Designing a nanobody against ribosome-binding factor A

The surface this nanobody covers consists of an acidic loop and the neighbouring helices of ribosome-binding factor A, from an unclassified member of the Parcubacteria group. Nothing here has been measured in a lab: the structures and the effect of every substitution are computed predictions.

Target: MKHRIDKINELIKRELGTIIERDFDFEGAMVTVLDAQTTKDLARATVVIAVYPFRKAEGVLTLLQARGRYLKGMVNKKINIRTFPDLVFKIDRGSANAERIDKLLDETMRPSRPA

Starting nanobody: DVQLVESGGGVVQPGGSLRLSCVASGYSLISYDLGWYRQAPGKEREKVAHISVNGSTDYADSAKGRFTISRDESKNTVYLQMNSLRPEDTAAYYCRATNVVSRRDYWGQGTLVTVSS

Predicted structure:
């Protein structure tokens, strides 16, 4: 069970990364599949994605979730298992933290505007 | 950049039907909200139909019940099925694609629909 789930997770992560890069146009955002975690019953796989800049994350999440059925089908063409999990996407908090720090540094270095 | 080419326009009598097609090149339409707009001579361009990436549709009141927007990602195409056509539907019809992430718009060059008795 554990070995099978680990194999499924790695295949989902790899194949999703390829399919997303090939088929999706994020215009101004970089998107990376960081992790995939599948439940033991194979009902659901949670896919963690990083998005830069973070302000684009909601649009990317909306798009990927709307195309969940398409992505499921494309990945399963490669993995070919009888019960393929539904994909649920979530945004990595690390991406948000890194960008927030960058913004704080930029704002503290920016000249004040005359009022 | 995505490039959009409309086709399927022509001259039909009132009550007739036409199917407009908009084929995209450069990029897949999978990342785009899609719409059809029209512009009659001397008038402003107006929305006719819209379909989002999640499949939700929206229609102008003038198109409801007569027109159907659909998308086929395998053919990289968006369609407008236009039934029960009326003379007031006479216009140039334009395809619009809006990238869901950037919100940038792309437009086709248009296809002419003429409805005359």
């Amino acid at each position: 069970m554990k070995h099978r789930i680990d194999k499924i997770n790695e295949l989902i992560k790899r194949e999703l990364g390829t399919i997303i890069e090939r088929d999706f146009d994020f215009e101004g955002a970089m998107v990376t599949v960081l992790d995939a975690q599948t439940t033991k019953d194979l009902a659901r796989a949670t896919v963690v994605i990083a998005v830069y800049p973070f302000r684009k994350a909601e649009g990317v999440l909306t798009l990927l979730q709307a195309r969940g059925r398409y992505l499921k089908g494309m990945v399963n063409k490669k993995i070919n298992i009888r019960t393929f999990p539904d994909l649920v996407f979530k945004i990595d908090r690390g991406s948000a933290n890194a960008e927030r720090i960058d913004k704080l540094l930029d704002e503290t270095m920016r000249p004040s505007r005359p009022a | 950049d995505v490039q959009l080419v409309e086709s399927g326009g022509g001259v039909v009598q009132p009550g007739g039907s036409l199917r407009l097609s908009c084929v995209a090149s450069g990029y897949s339409l999978i990342s785009y909200d899609l719409g059809w707009y029209r512009q009659a001579p001397g008038k402003e361009r107006e929305k006719v139909a819209h379909i989002s990436v999640n499949g939700s549709t929206d229609y102008a009141d003038s198109a409801k019940g007569r027109f159907t927007i659909s998308r086929d990602e395998s053919k990289n195409t968006v369609y407008l099925q236009m039934n029960s056509l009326r003379p007031e539907d006479t216009a140039a019809y334009y395809c619009r694609a809006t990238n869901v992430v950037s919100r940038r718009d792309y437009w086709g060059q248009g296809t002419l629909v003429t409805v005359s008795s």

Numbering runs sequentially along each chain, without an antibody scheme. Each round alters the binder and compares it with the running best, initially the starting design.

What does I30T do in CDR1? Predicted affinity decreases. Binder Ile30 lies against the target's Phe24, Arg67 and Tyr70. Threonine keeps the Phe24 contact and a backbone hydrogen bond to Arg67, but no longer packs against Arg67 or Tyr70, probably because it is shorter and more polar.

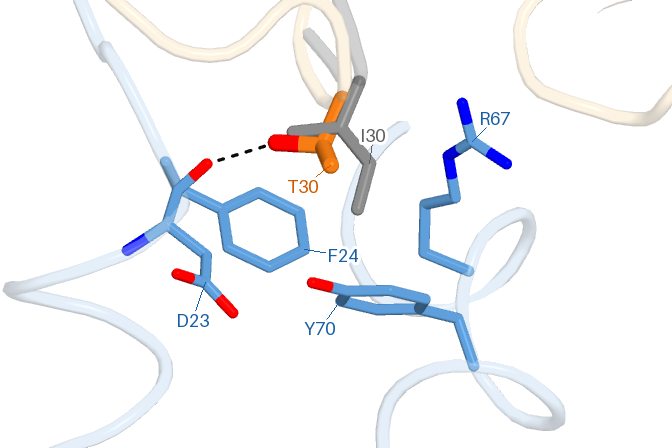
I30T beside target Phe24, Arg67 and Tyr70, with the old side chain gray, the new one orange and target residues blue, as in all close-ups. These views use one predicted model apiece and draw its polar contacts as dashes; a bond that most other predictions lack is treated as absent in the text.

How does I30V+V101P fare? It is expected to be a much weaker binder. Valine at 30 gains target Asp23 but gives up packing on Arg67, while proline at 101 in CDR3 trades target Lys56 for Leu63. Either substitution could be responsible.

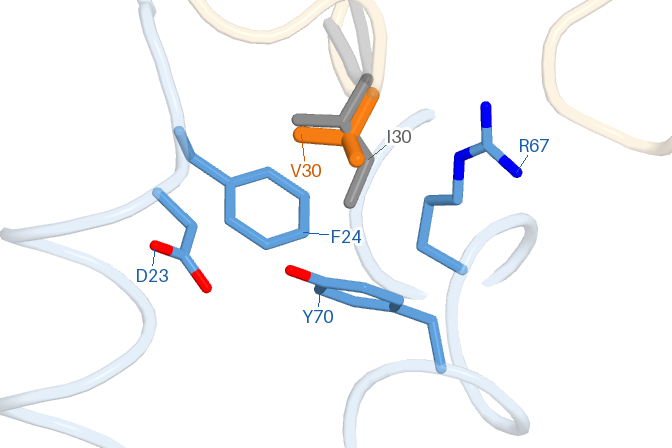
I30V with target Asp23, Phe24, Arg67 and Tyr70.

What happens with Y32K in CDR1? The modelled interaction gets weaker. Binder Tyr32 hydrogen-bonds to target Asp25 and Glu27, whereas lysine hardly reaches them, and binder Tyr27 and Ser31 also stop packing on Asp25. A well-placed hydroxyl seems more useful here than an opposite charge.

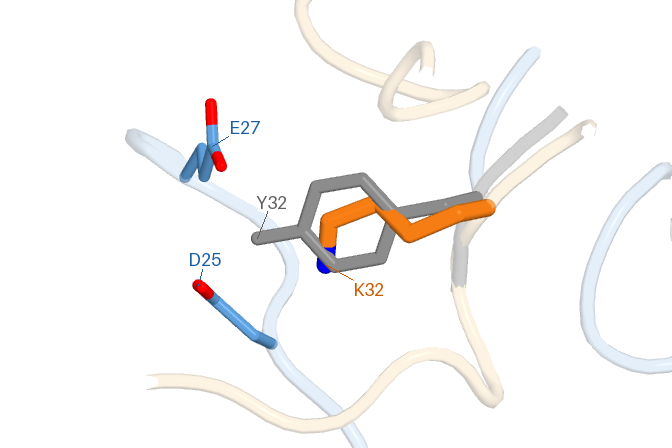
Y32K with target Asp25 and Glu27.

What comes of S28N+G55F? Predicted affinity increases, and this becomes the running best. Position 28 in CDR1 only grazes target Asp23 before and after. In CDR2, Gly55 has no lasting contact, but phenylalanine rests against target Arg67. Aromatic rings pair well with arginine, making this the likelier cause, though neither substitution is tested alone.

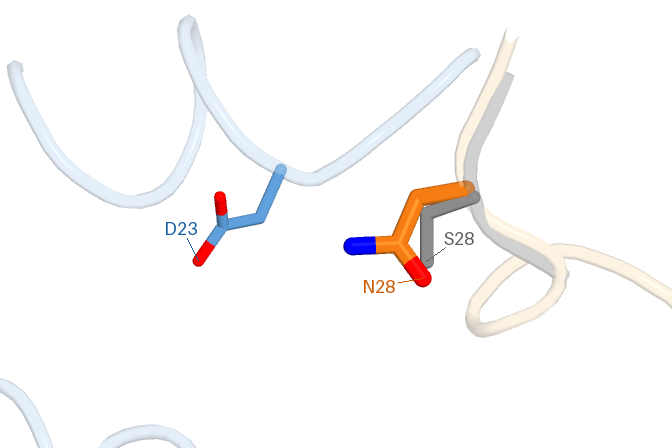
S28N with target Asp23.

Where does V53S+S102D lead? Predicted affinity is far lower. Serine at 53 in CDR2 gains a backbone hydrogen bond to target Arg67 but loses valine's hydrophobic contact with Leu63. In CDR3, Ser102's hydrogen bond to target Glu27 gives way to two negative charges side by side. Both changes are plausible costs.

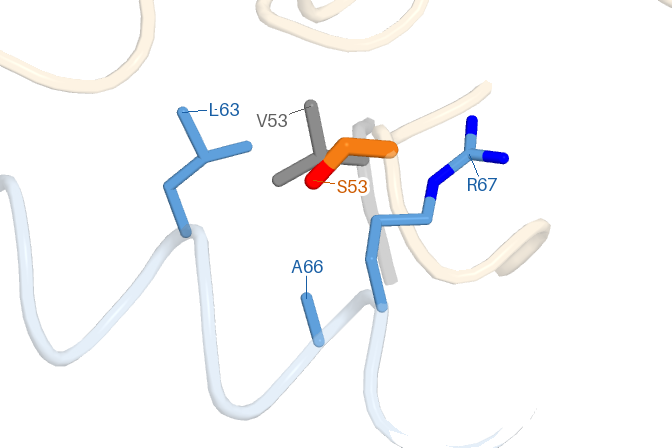
V53S with target Leu63, Ala66 and Arg67.

What is the effect of Y27F in CDR1? Predicted affinity stays about the same, so Tyr27 remains. The ring's packing on target Asp25 fades, while binder Asn28 gains a hydrogen bond to the backbone of target Asp23. The tyrosine hydroxyl appears dispensable.

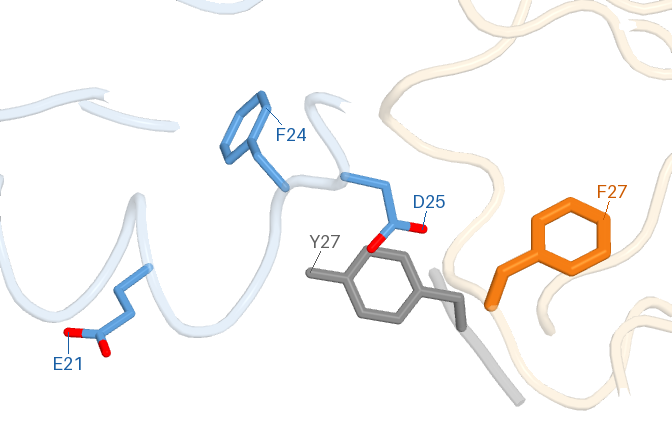
Y27F with target Glu21, Phe24 and Asp25.

And R104H in CDR3? The modelled interaction is essentially unchanged, and the substitution is not kept. Arginine and histidine both merely brush target Glu27, so there seems little to lose.

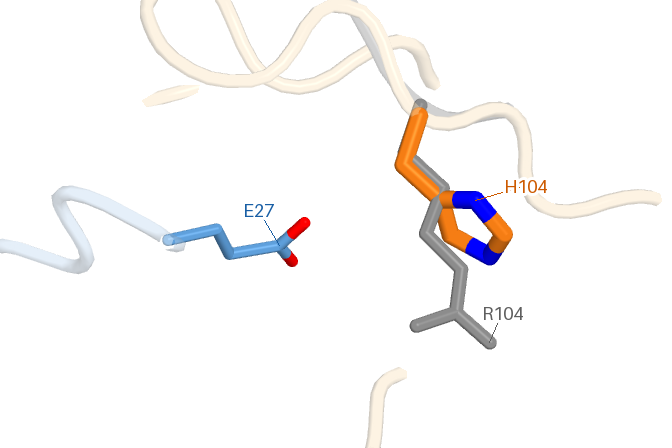
R104H with target Glu27.

How does I30F+V100N compare? This pair is expected to reduce affinity sharply. Phenylalanine at 30 touches target Asp23, Phe24 and Tyr70 but loses isoleucine's packing on Arg67. Asparagine at 100 in CDR3, like valine, scarcely meets target Gly59 and Leu63. The contacts point toward position 30 without isolating it.

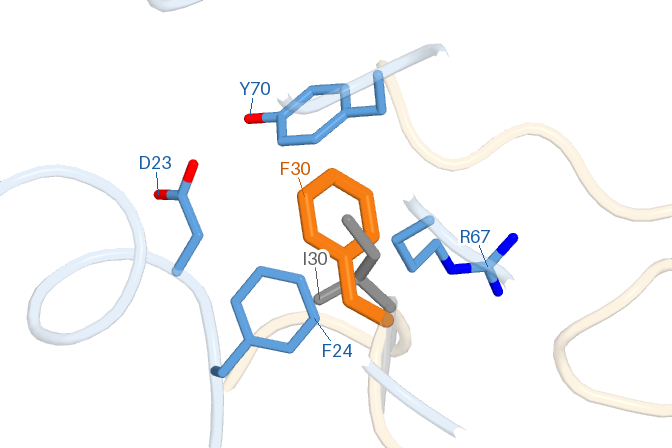
I30F with target Asp23, Phe24, Arg67 and Tyr70.

What about I30F+S31A? Predicted affinity drops steeply. Phe30 again fails to pack on target Arg67. Alanine at 31 keeps target Leu63 but, having no hydroxyl, loses serine's hydrogen bond to the Asp25 backbone, along with the packing there. Every replacement of Ile30 tried gives up the same Arg67 contact, suggesting that isoleucine's shape matters.

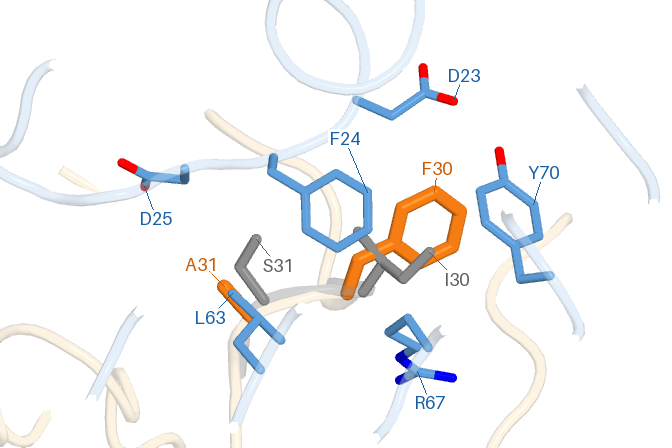
I30F+S31A with target Asp23, Phe24, Asp25, Leu63, Arg67 and Tyr70.

What follows from S31I+Y106R? The modelled interaction gets much weaker. Isoleucine at 31 adds contact with target Phe24 but cannot make serine's hydrogen bond. At 106 in CDR3, a salt bridge replaces tyrosine's hydrogen bond and packing with target Glu27. Binder Tyr32 also loses both its hydrogen bonds, so the new contacts apparently fail to repay the disruption.

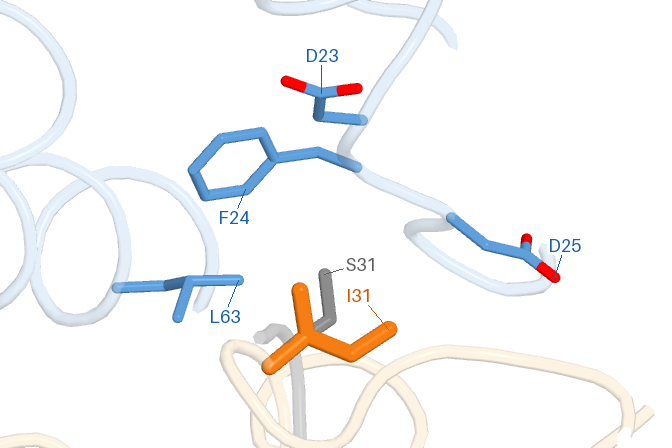
S31I with target Asp23, Phe24, Asp25 and Leu63.

How does Y27M+V101R turn out? It is expected to be a far weaker binder. No reliable pose emerges, so the new contacts are unknown. Binder Val101 normally nestles among target Phe26, Lys56 and Val60, where a long, positive arginine may fit poorly. Methionine's effect on the contact with target Asp25 cannot be separated out.

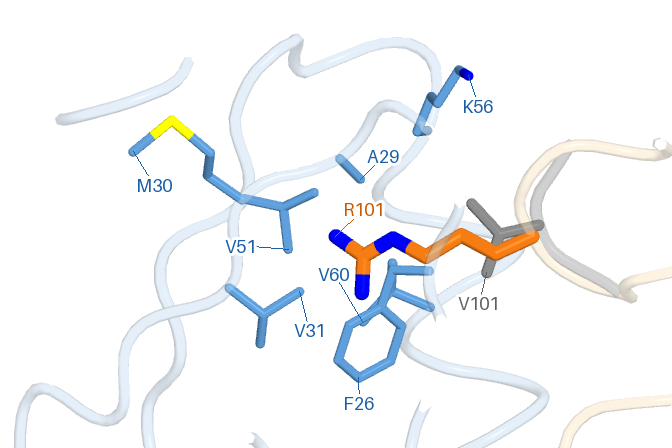
V101R laid onto the earlier design's pose, with target Phe26, Lys56 and Val60.

What does Y27H+N99R bring? Predicted affinity is much lower. Histidine at 27 has little contact with target Asp25. Arginine at 99 in CDR3 forms salt bridges with target Asp25 and Glu27, but asparagine's hydrogen bond to the Asp25 backbone disappears. So do both hydrogen bonds of binder Tyr32 and Val101's packing on target Phe26, suggesting that arginine unsettles its neighbours.

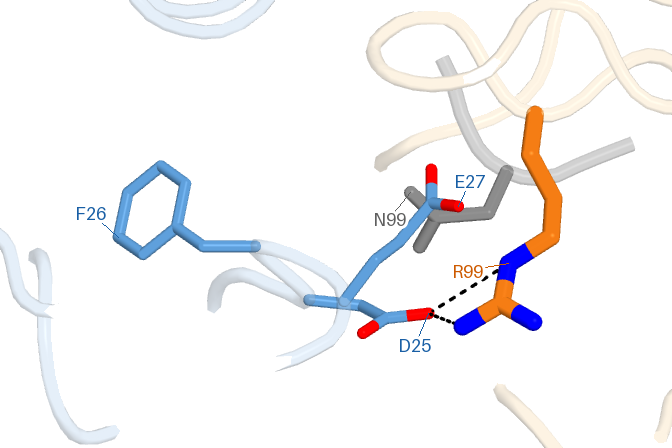
N99R with target Asp25, Phe26 and Glu27.

What results from N28Y? Predicted affinity hardly moves, and Asn28 stays. Tyrosine leans on target Asp23, which asparagine only grazes, but this extra contact seems to be worth little.

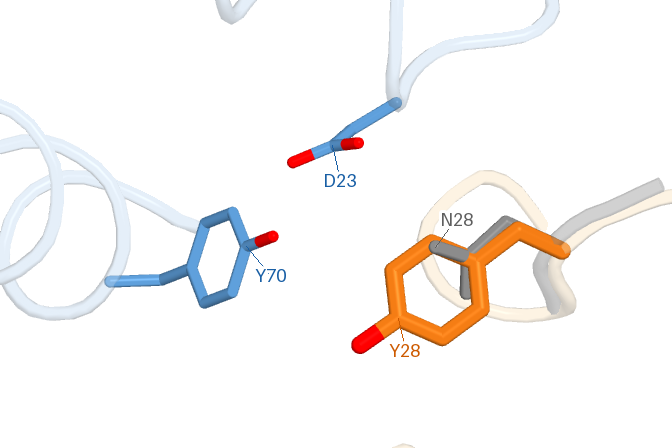
N28Y with target Asp23 and Tyr70.

How does F55L+Y106F perform? The pair is expected to reduce affinity. Leucine at 55 does not maintain the ring's contact with target Arg67. Phenylalanine at 106 still lies against target Glu27 but lacks the hydroxyl to bond with it, and binder Tyr32 loses its bond there too. A new salt bridge from binder Arg104 to Glu27 apparently cannot compensate.

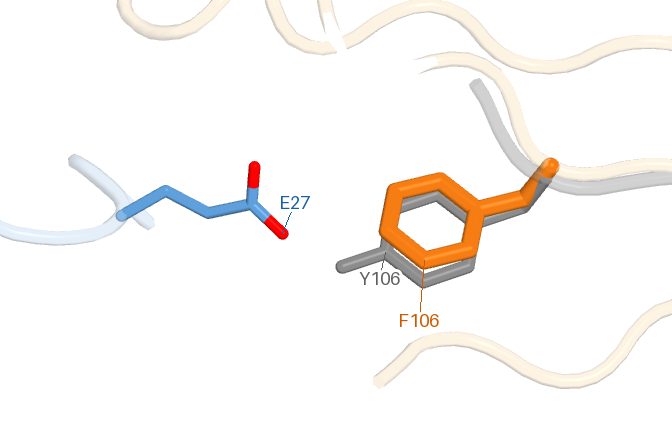
Y106F with target Glu27.

What is the outcome of F55D+S102W? Predicted affinity decreases greatly. The complex cannot be modelled with confidence, so any explanation is tentative. Aspartate removes the ring that rests on target Arg67, and tryptophan puts great bulk where a small serine bonds to target Glu27.

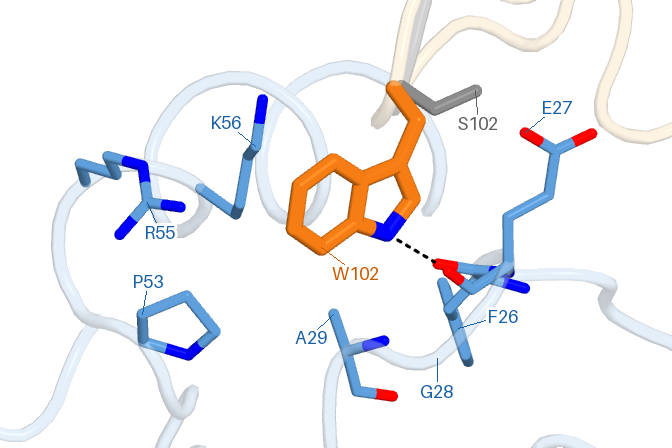
S102W with target Phe26, Glu27, Ala29 and Lys56.

What does N99F do? The modelled interaction becomes far weaker. Phenylalanine spreads across target Asp25, Phe26 and Glu27 but forfeits asparagine's hydrogen bond to the Asp25 backbone. Binder Tyr32 loses its bond to Glu27, and Ser31 and Ser102 lose packing on the loop. As with arginine, a large side chain at 99 seems to disturb the polar network.

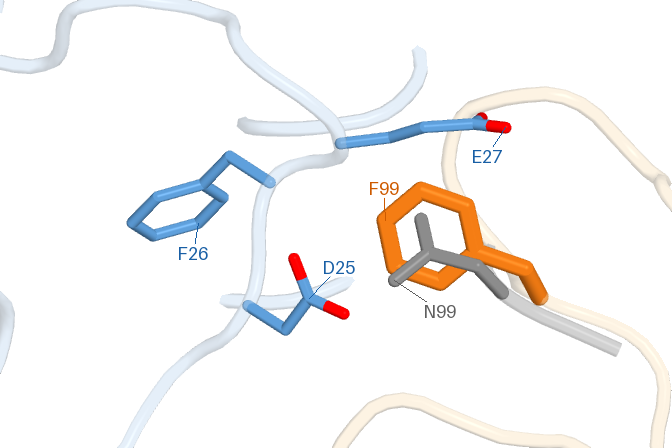
N99F with target Asp25, Phe26 and Glu27.

And V100F? It is expected to be a stronger binder and takes over as the running best. Valine barely reaches the target helix, whereas phenylalanine settles on its Gly59, Thr62 and Leu63. Glycine's lack of a side chain probably leaves room for the ring to bury more surface. Binder Val53 also gains a backbone hydrogen bond to target Arg67.

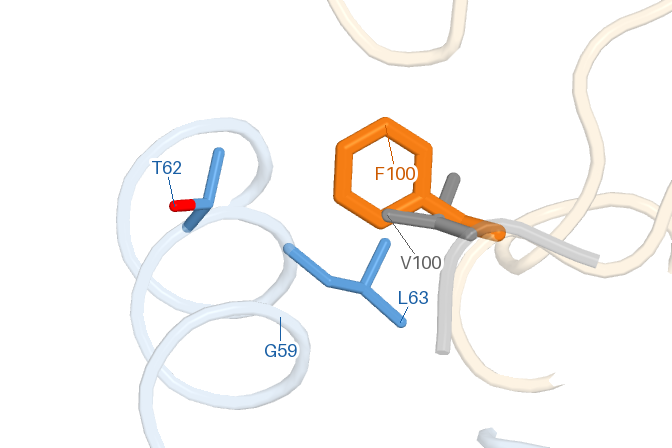
V100F with target Gly59, Thr62 and Leu63.

What happens with Y27G+N54G? Predicted affinity is higher, and both substitutions are carried forward. Position 27 loses its packing on target Asp25, while position 54 in CDR2 remains at the fringe of target Ala66. Binder Asn28 now packs on target Asp23 and makes a backbone hydrogen bond with Asp25, although Ile30's backbone bond to target Arg67 is lost. Glycine may let the loops settle differently, but the credit cannot be divided.

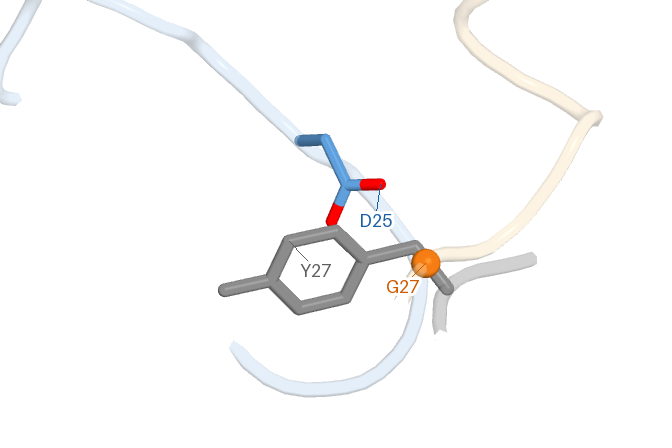
Y27G with target Asp25.

How does S102R fare? It is expected to reduce affinity severely, and the running best stands. No dependable pose is found, so contacts cannot explain the result. Arginine could in principle pair with target Glu27, but it may be too large for serine's place or be repelled by the target's nearby Lys56.

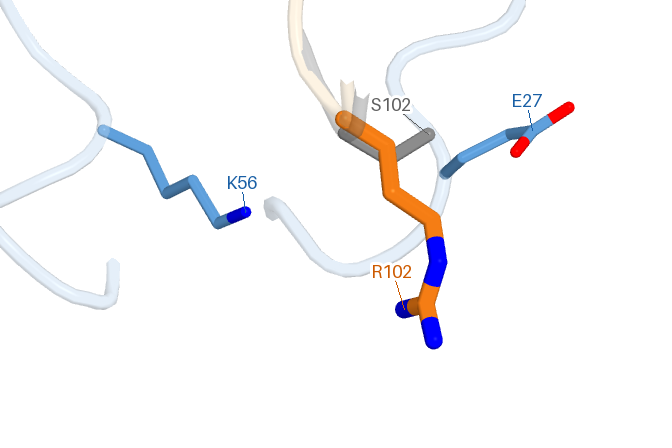
S102R with target Glu27 and Lys56.

The best design overall carries Y27G+S28N+N54G+G55F+V100F. Its interface is modelled with confidence, and its predicted affinity is far higher than that of the starting design.

Final nanobody: DVQLVESGGGVVQPGGSLRLSCVASGGNLISYDLGWYRQAPGKEREKVAHISVGFSTDYADSAKGRFTISRDESKNTVYLQMNSLRPEDTAAYYCRATNFVSRRDYWGQGTLVTVSS

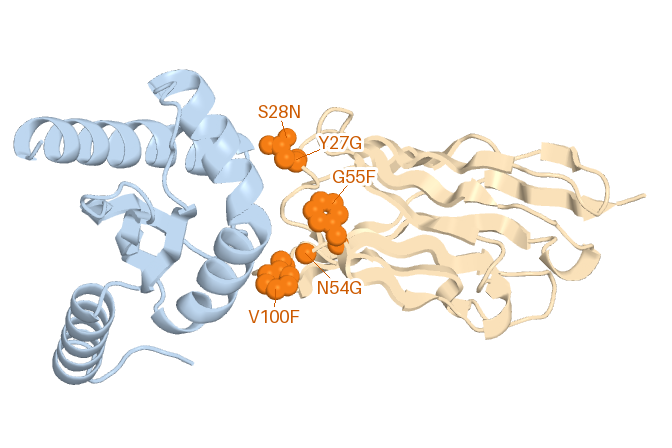
The whole final complex, with the target pale blue, the binder pale orange and the side chains that differ from the start as orange spheres.

What does this target want from a binder? At its acidic loop, the predictions favor neutral hydrogen-bond donors: binder Ser31 and Asn99 for the backbone of target Asp25, Tyr32 for Asp25 and Glu27, and Ser102 and Tyr106 for Glu27. On and beside the helices they favor hydrophobic side chains of suitable shape: Ile30 against target Phe24, Arg67 and Tyr70, Val53 on Leu63, and Val101 among Phe26, Lys56 and Val60. Aromatic rings suit position 100, over target Gly59, Thr62 and Leu63, and probably position 55, against Arg67. Positions 28 and 104 look tolerant, and glycines at 27 and 54 are favored as a pair.

The predictions argue against replacing Ile30, removing the hydroxyls that bond to the loop, or putting bulky residues at 99 or 102. They also discourage swapping the loop's neutral partners for charged ones: every design that does so has lower predicted affinity, even when a salt bridge forms, though several of these carry a second substitution.